Interface mutations in a minibinder against a DUF2164 domain-containing protein

A phenylalanine set in a row of methionines marks the helical site considered here, on a DUF2164 domain-containing protein from Oceanospirillaceae. The binder is a three-helix miniprotein of 72 residues.

Target sequence: MAAASVEIKLSEQAAKLFADYERYTNVTAEVYINELVDKTLPTLQAMVSAFEECQDNPDAVMEVFGRKMGEMMLEQKQAQQEASESH

Starting binder sequence: DSEEESELLEEARRALRRVKEISGDPAIEEAERKLEEIARETEFPKKTPEGILRGLKILHDLLSEIQIARSQ

Computed backbone of the complex, before any changes:
Amino acid sequence: MAAASVEIKLSEQAAKLFADYERYTNVTAEVYINELVDKTLPTLQAMVSAFEECQDNPDAVMEVFGRKMGEMMLEQKQAQQEASESH
Amino acid sequence: DSEEESELLEEARRALRRVKEISGDPAIEEAERKLEEIARETEFPKKTPEGILRGLKILHDLLSEIQIARSQ
């Protein structure tokens, strides 16, 4: 699989804001955008997984999305607890 | 018709309840409240192929807001 890279054309307003934000914080637009993407990845994964599971039954996709999303959020919580385990 | 609209909206309600039940996350209650607000203010999508995608987008946006807010 090729390296994951996409070109994003920003509005003039967004480009100026990202440049100003970087000047004050040292956070580049690339880092900022990747953090937003990373925060939404569980939701995107749940949606993609629901479509894959429901290829033959699209009417069930919303119900399956709810289950997949709940499972993803539970796994995140459990992983955080295990990573920070001090007991 | 209205029963078809109720069907997809009810599925959306069940989906959020399922997320809340499985995750144990009370923040999902805010998404539930916003779903009801959207349903009161607009006509919720009917259960057609296009309507299902629109309904999923609504849920995606509601749940993504919660995920983003947790960065704080």

That phenylalanine, target F65, shares a helical surface with M62, M69, M73 and the glycines G66 and G70. Binder helix 1 lies across the glycines, while helix 3 runs between the methionine row and a second target stretch, from K39 to F51. All structures and outcomes are computed, so every statement about binding is a prediction from a modeled interface and not a measurement. Each round mutates the working design, meaning the best binder so far, and is compared with it.

Round 1. The mutations are R18→V/D25→W/H60→Q. In the starting binder, R18 rests on target G66 and R67, D25 on target M73, and H60 on target T43 and M47. Were the binder to take on all three, the predicted result would be a large loss of binding. The variant cannot be placed reliably on the target, and no single mutation can be blamed. The starting design stays.

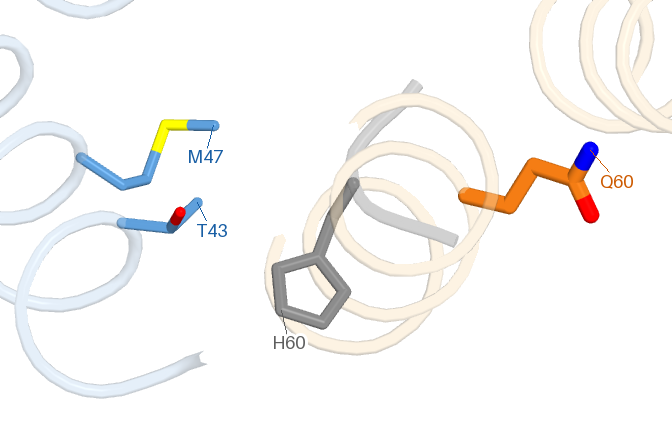
Binder H60→Q beside target T43 and M47, with the old side chain in gray, the new one in orange and target residues in blue. In every panel, a dashed line is a polar contact in that particular model; only those that persist from model to model count as bonds in the text.

Round 2. L8→M/S23→V/L63→W alters helices 1 and 3. Binder L8 touches target M62, S23 touches target M73 and hydrogen-bonds through its backbone to K77, and L63 sits on target F65 and M69. The predicted effect on binding is strongly unfavorable. No dependable model of the complex emerges. Tryptophan may crowd position 63, but it is not tested alone, and the set is dropped.

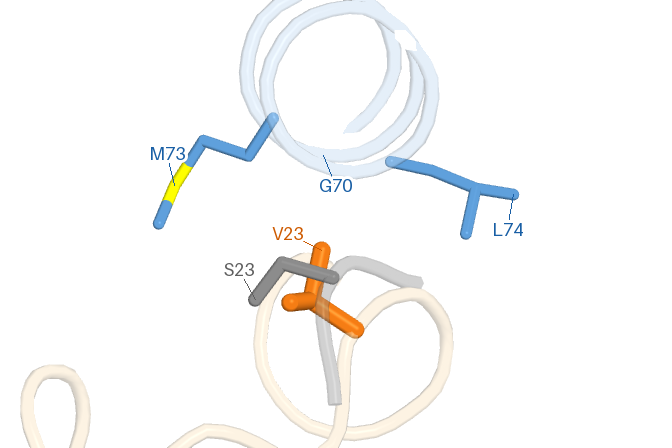
Binder S23→V with target G70, M73 and L74.

Round 3. L53→I changes a helix 3 leucine that leans on target F51. For binding to the target, the mutation is predicted to be of little consequence. Isoleucine keeps the contact, while binder R18 loses target R67. The F51 ring seems to accept either aliphatic shape, and L53 is retained.

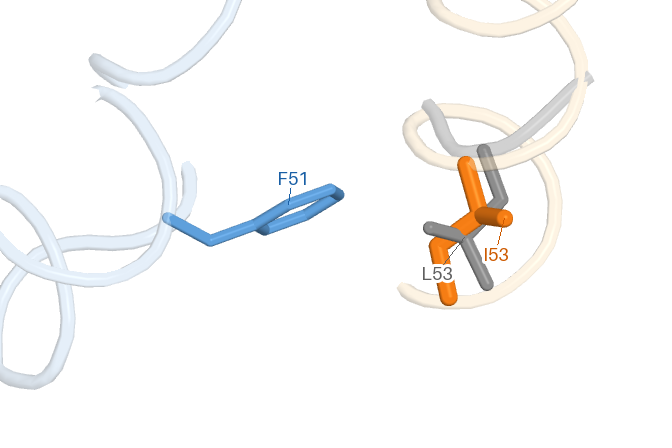
Binder L53→I with target F51.

Round 4. S23→V is now made alone, replacing the serine at the end of helix 1 that meets target M73 and K77. This variant is predicted to engage the target less strongly than the working design. Valine touches target G70 and M73, but the backbone hydrogen bond to K77 disappears, as do the contacts of binder I22 with target E71 and binder D25 with target M73. A β-branched side chain may disturb the way this helix end settles. Serine stays.

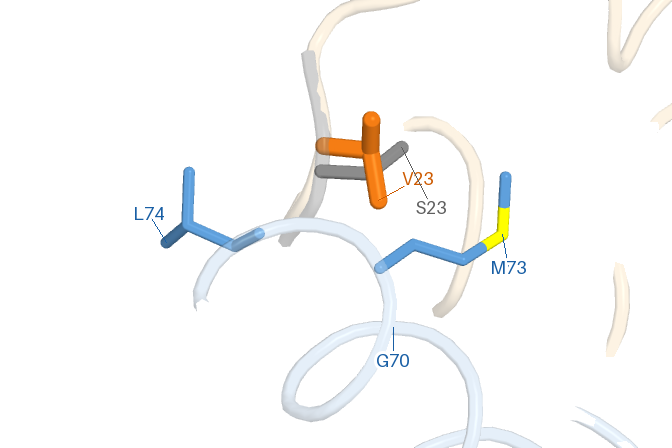
Binder S23→V beside target G70, M73 and L74.

Round 5. I22→K replaces a helix 1 isoleucine that lies over target R67, G70 and E71. With lysine in place, predicted engagement is far worse than for the working design, and the binder finds no well-defined position. A glycine leaves a shallow hollow that a nonpolar side chain can cover. Lysine probably covers it poorly and brings positive charge near target R67. The mutation is discarded.

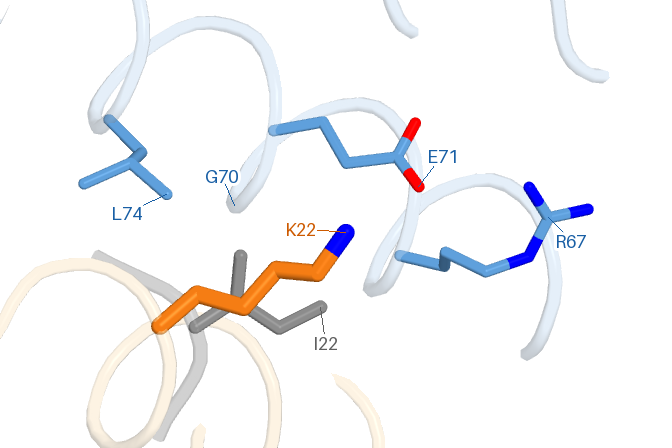
Binder I22→K, laid onto the earlier design's pose, with target R67, G70, E71 and L74.

Round 6. Q67→W replaces a helix 3 glutamine that touches target M69 and hydrogen-bonds to Q76. Incorporating it is expected to boost affinity. The tryptophan contacts target P42, T43, M72, M73 and Q76 and hydrogen-bonds to the backbone of K39. Binder H60 and S64 gain hydrogen bonds to target T43, although a few contacts elsewhere lapse. The broad indole ring probably helps by bridging the two target stretches. W67 enters the working design.

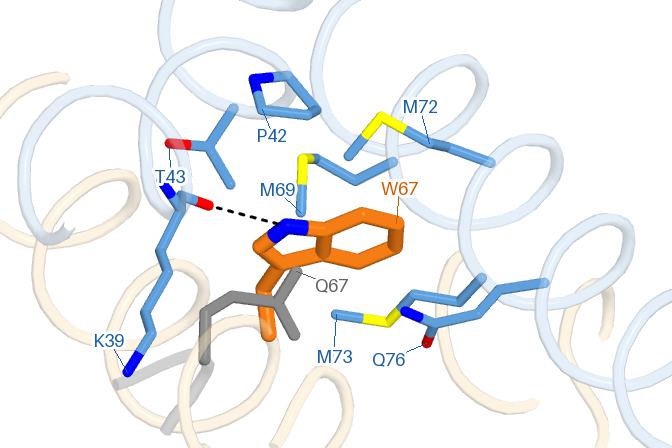
Binder Q67→W among target K39, P42, T43, M69, M72, M73 and Q76.

Round 7. I66→L alters the neighboring binder residue, which rests against target M73. Were the binder to adopt it, predicted binding would be essentially unchanged. Leucine makes no persistent contact with the target, which suggests that this particular contact with M73 contributes little. I66 remains.

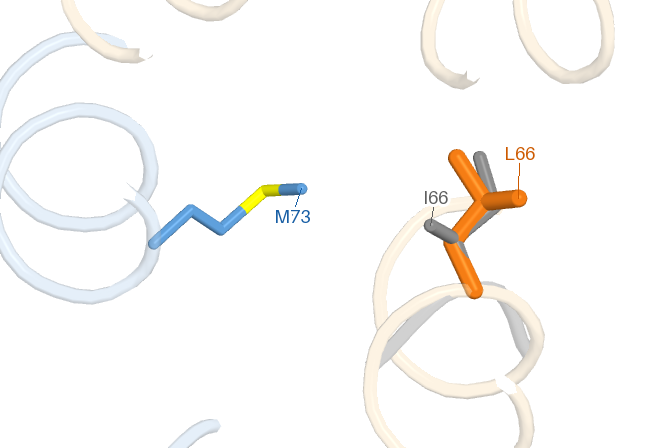
Binder I66→L with target M73.

Round 8. S71→N changes a serine at the end of helix 3 that only grazes target Q76. The computed effect on binding is about neutral. Asparagine forms a hydrogen bond to Q76, but such a bond at the rim may do little more than replace one to water. The mutation is not kept.

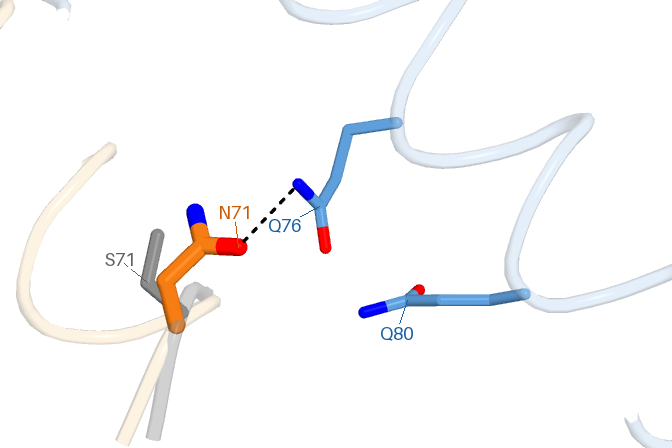
Binder S71→N with target Q76 and Q80.

Round 9. A12→M lengthens a helix 1 side chain that just reaches target M62. For predicted binding, the change makes little difference. The new methionine settles against M62, while binder L56 gains target F65 and binder L63 gains target M73. The cost of ordering a flexible side chain may offset the added packing, and A12 stays.

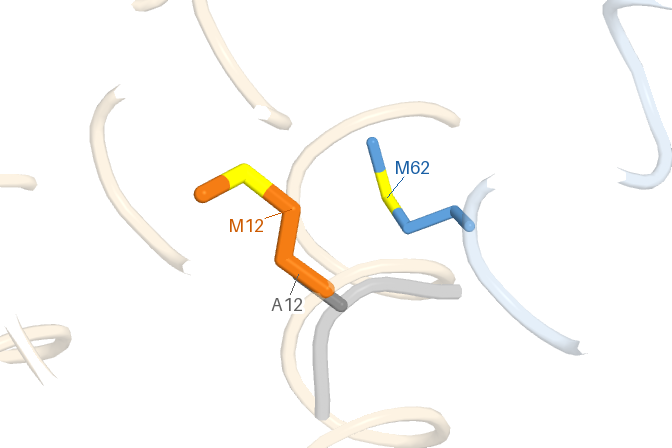
Binder A12→M with target M62.

Round 10. L63→N puts an amide in place of the helix 3 leucine seated on target F65 and M69. The variant is predicted to engage the target far less strongly than the working design, and its placement is uncertain. Asparagine is close to leucine in size, so the likely problem is burying a polar group against nonpolar side chains. Leucine is retained.

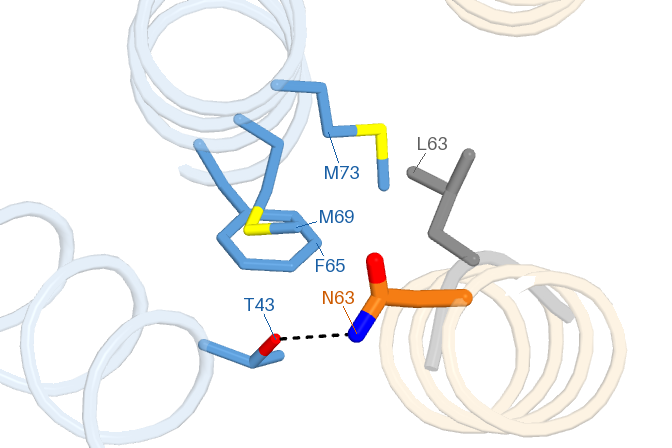
Binder L63→N with target T43, F65, M69 and M73.

Round 11. The mutations are L8→M/I22→V/Q72→I. Binder L8 touches target M62, I22 covers target R67, G70 and E71, and the terminal Q72 brushes target K39. With these in place, modeled engagement is far worse than for the working design. Binder M8 keeps its partner, but V22 loses target R67, I72 has no lasting contact, and S23 loses its bond to target K77. A shorter residue at position 22 may unsettle the helix end, though these modest changes do not fully explain the drop or isolate its cause. None is carried forward.

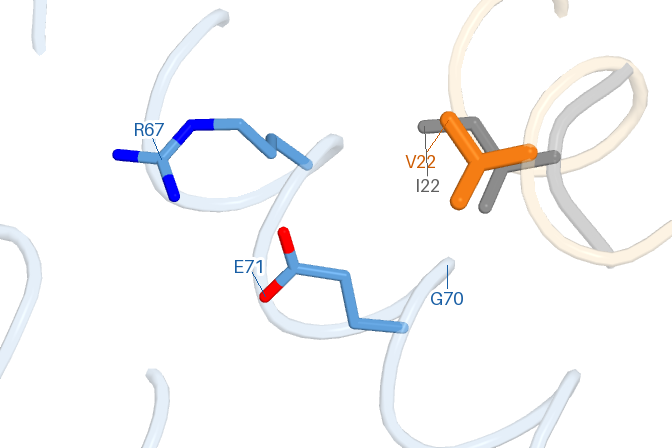
Binder I22→V with target R67, G70 and E71.

Round 12. A12→Y/L59→F/R70→Q introduces two rings and removes a charge. Binder L59 lies on target M62 and F65, while A12 skims target M62 and R70 skims target Q76 and Q80. Were the binder to take on this set, predicted binding would stay about the same. Y12 meets target M62, F59 adds target G66, and the Q70 backbone bonds to target Q80. However, binder L8 and V19 each lose a contact, and S23 loses its bond to target K77. Gains and losses may cancel, and the working design is unchanged.

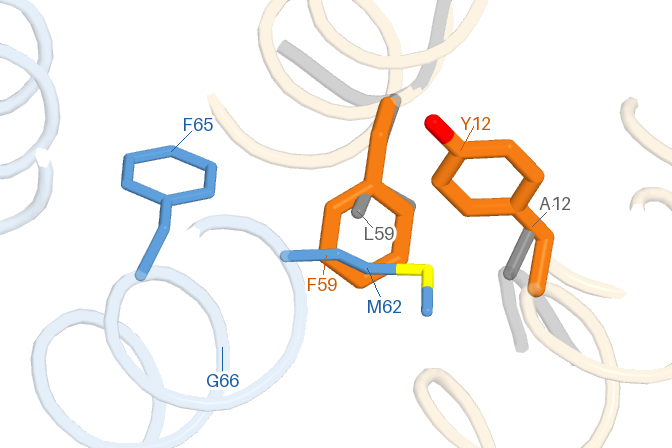
Binder L59→F and A12→Y with target M62, F65 and G66.

Round 13. S23→A removes the hydroxyl from a serine that now touches target G70 and M73 and bonds through its backbone to K77. The predicted effect is roughly neutral for binding. Alanine keeps the M73 contact and the backbone bond. Taken with the valine result, this suggests that small size matters more here than the hydroxyl. S23 stays.

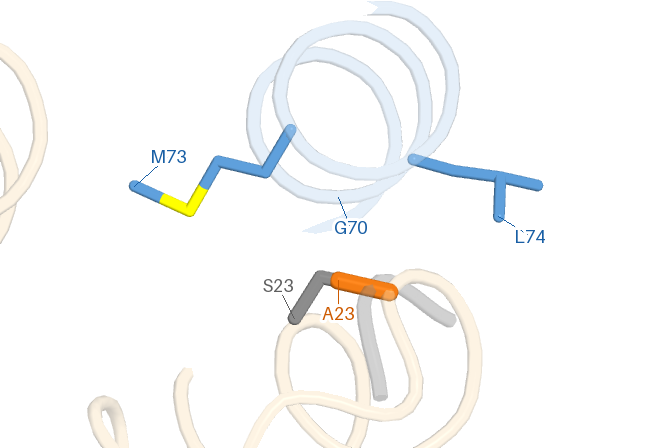
Binder S23→A with target G70, M73 and L74.

Round 14. W67→F replaces the indole that spans target P42, T43, M72, M73 and Q76 and bonds to the K39 backbone. For binding to the target, the mutation is predicted to be harmful. Phenylalanine preserves much of the packing but loses target M73 and cannot donate the hydrogen bond. The reach of tryptophan, its ring NH, or both appear to matter, and W67 is retained.

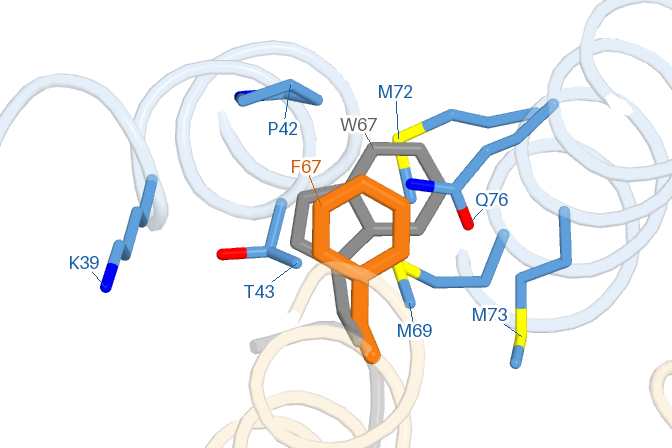
Binder W67→F among target K39, P42, T43, M69, M72, M73 and Q76.

Round 15. L63→A shortens the leucine that sits on target F65 and M69. The variant is expected to engage the target less strongly than the working design. Alanine still touches both residues, but binder H60 loses its hydrogen bond to target T43 and its contacts with M47 and F65. A methyl group probably underfills the space and lets the surrounding packing shift. The mutation is set aside.

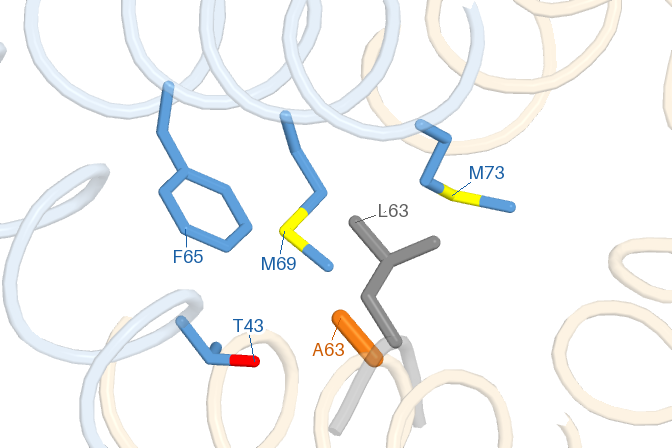
Binder L63→A with target T43, F65, M69 and M73.

Round 16. L63→F exchanges the same leucine, on target F65 and M69, for an aromatic residue. With it in place, the target is predicted to be engaged far worse than by the working design. The ring keeps both partners and reaches target T43, which loses its hydrogen bonds with binder H60 and S64 and gains one with W67. The extra bulk plausibly crowds the center of the interface, so L63 remains.

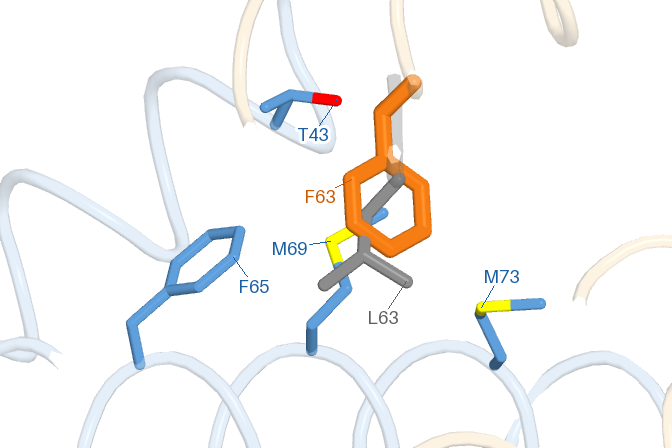
Binder L63→F with target T43, F65, M69 and M73.

Round 17. The mutations are S2→P/D25→E/R70→M. Binder loop residues S2 and D25 have no stable contact in the working design, and R70 lightly touches target Q76 and Q80. Incorporating the three is predicted to raise affinity. Binder E25 forms a salt bridge with target K77, while M70 lies against target M73 and K77 and bonds through its backbone to Q80. P2 still makes no regular contact. The longer acid and the added nonpolar packing are both plausible causes, but their shares cannot be separated. All three are carried forward.

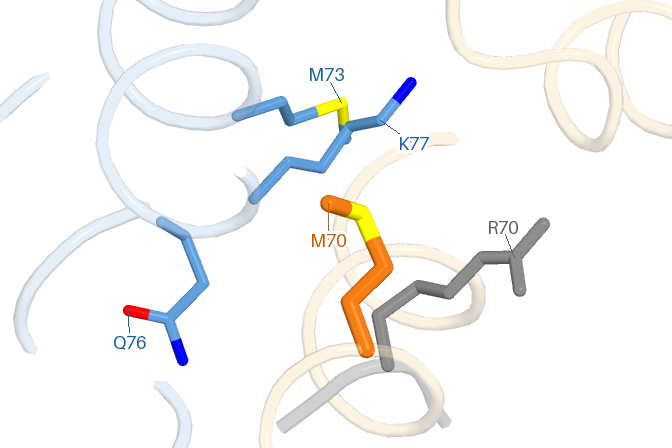
Binder R70→M with target M73, Q76 and K77.

Round 18. H60→F replaces a helix 3 histidine that hydrogen-bonds to target T43 and contacts T43, M47 and F65. Incorporating phenylalanine is expected to boost affinity. The ring sits against target T43, L44 and M47. Binder S64 trades its hydrogen bond to target T43 for simple contact, and binder W67 and I68 lose target T43 and T40, respectively. This largely nonpolar patch seems to reward a hydrophobic ring enough to outweigh the lost bonds. F60 is kept.

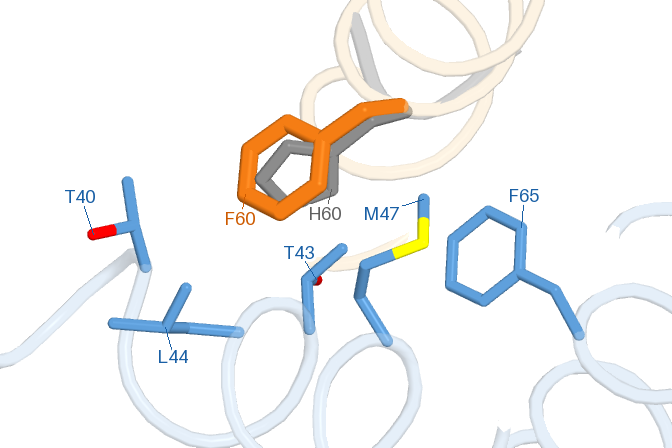
Binder H60→F with target T40, T43, L44, M47 and F65.

The best design overall carries S2→P/D25→E/H60→F/Q67→W/R70→M. It is predicted to bind far better than the starting design, and its interface is modeled with confidence.

Final binder sequence: DPEEESELLEEARRALRRVKEISGEPAIEEAERKLEEIARETEFPKKTPEGILRGLKILFDLLSEIWIAMSQ

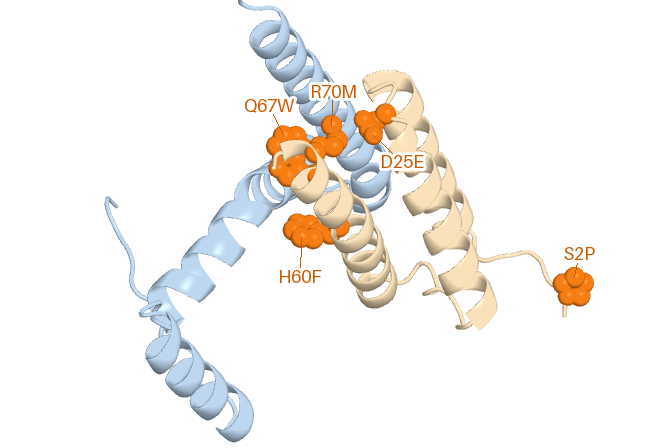
The whole final complex, with the target in pale blue, the binder in pale orange and the side chains that differ from the start as orange spheres.

The predictions favor a binder whose helix 3 presents a hydrophobic face sized to each part of the site. Tryptophan at position 67, reaching from target P42 to M72, M73 and Q76, and phenylalanine at position 60, against target T43, L44 and M47, are each supported by a single mutation. The indole hydrogen bond to target K39 is not evident in the final model, so reach may be the more durable benefit. Between them, position 63 favors leucine over target F65 and M69, with the smaller, polar and aromatic replacements all faring worse. Binder L53, L56 and L59 continue this face over target F51, M62 and F65, and isoleucine is tolerated at position 53.

On helix 1, the predictions favor isoleucine at position 22, over target G70, and serine or alanine at position 23. Near target K77 they favor binder E25 and M70, which are supported only as a set that includes P2. They argue against lysine at position 22, valine at 23, a smaller ring at 67, and asparagine, alanine or phenylalanine at 63. An extra rim hydrogen bond to target Q76 or more bulk against target M62 brings no predicted gain.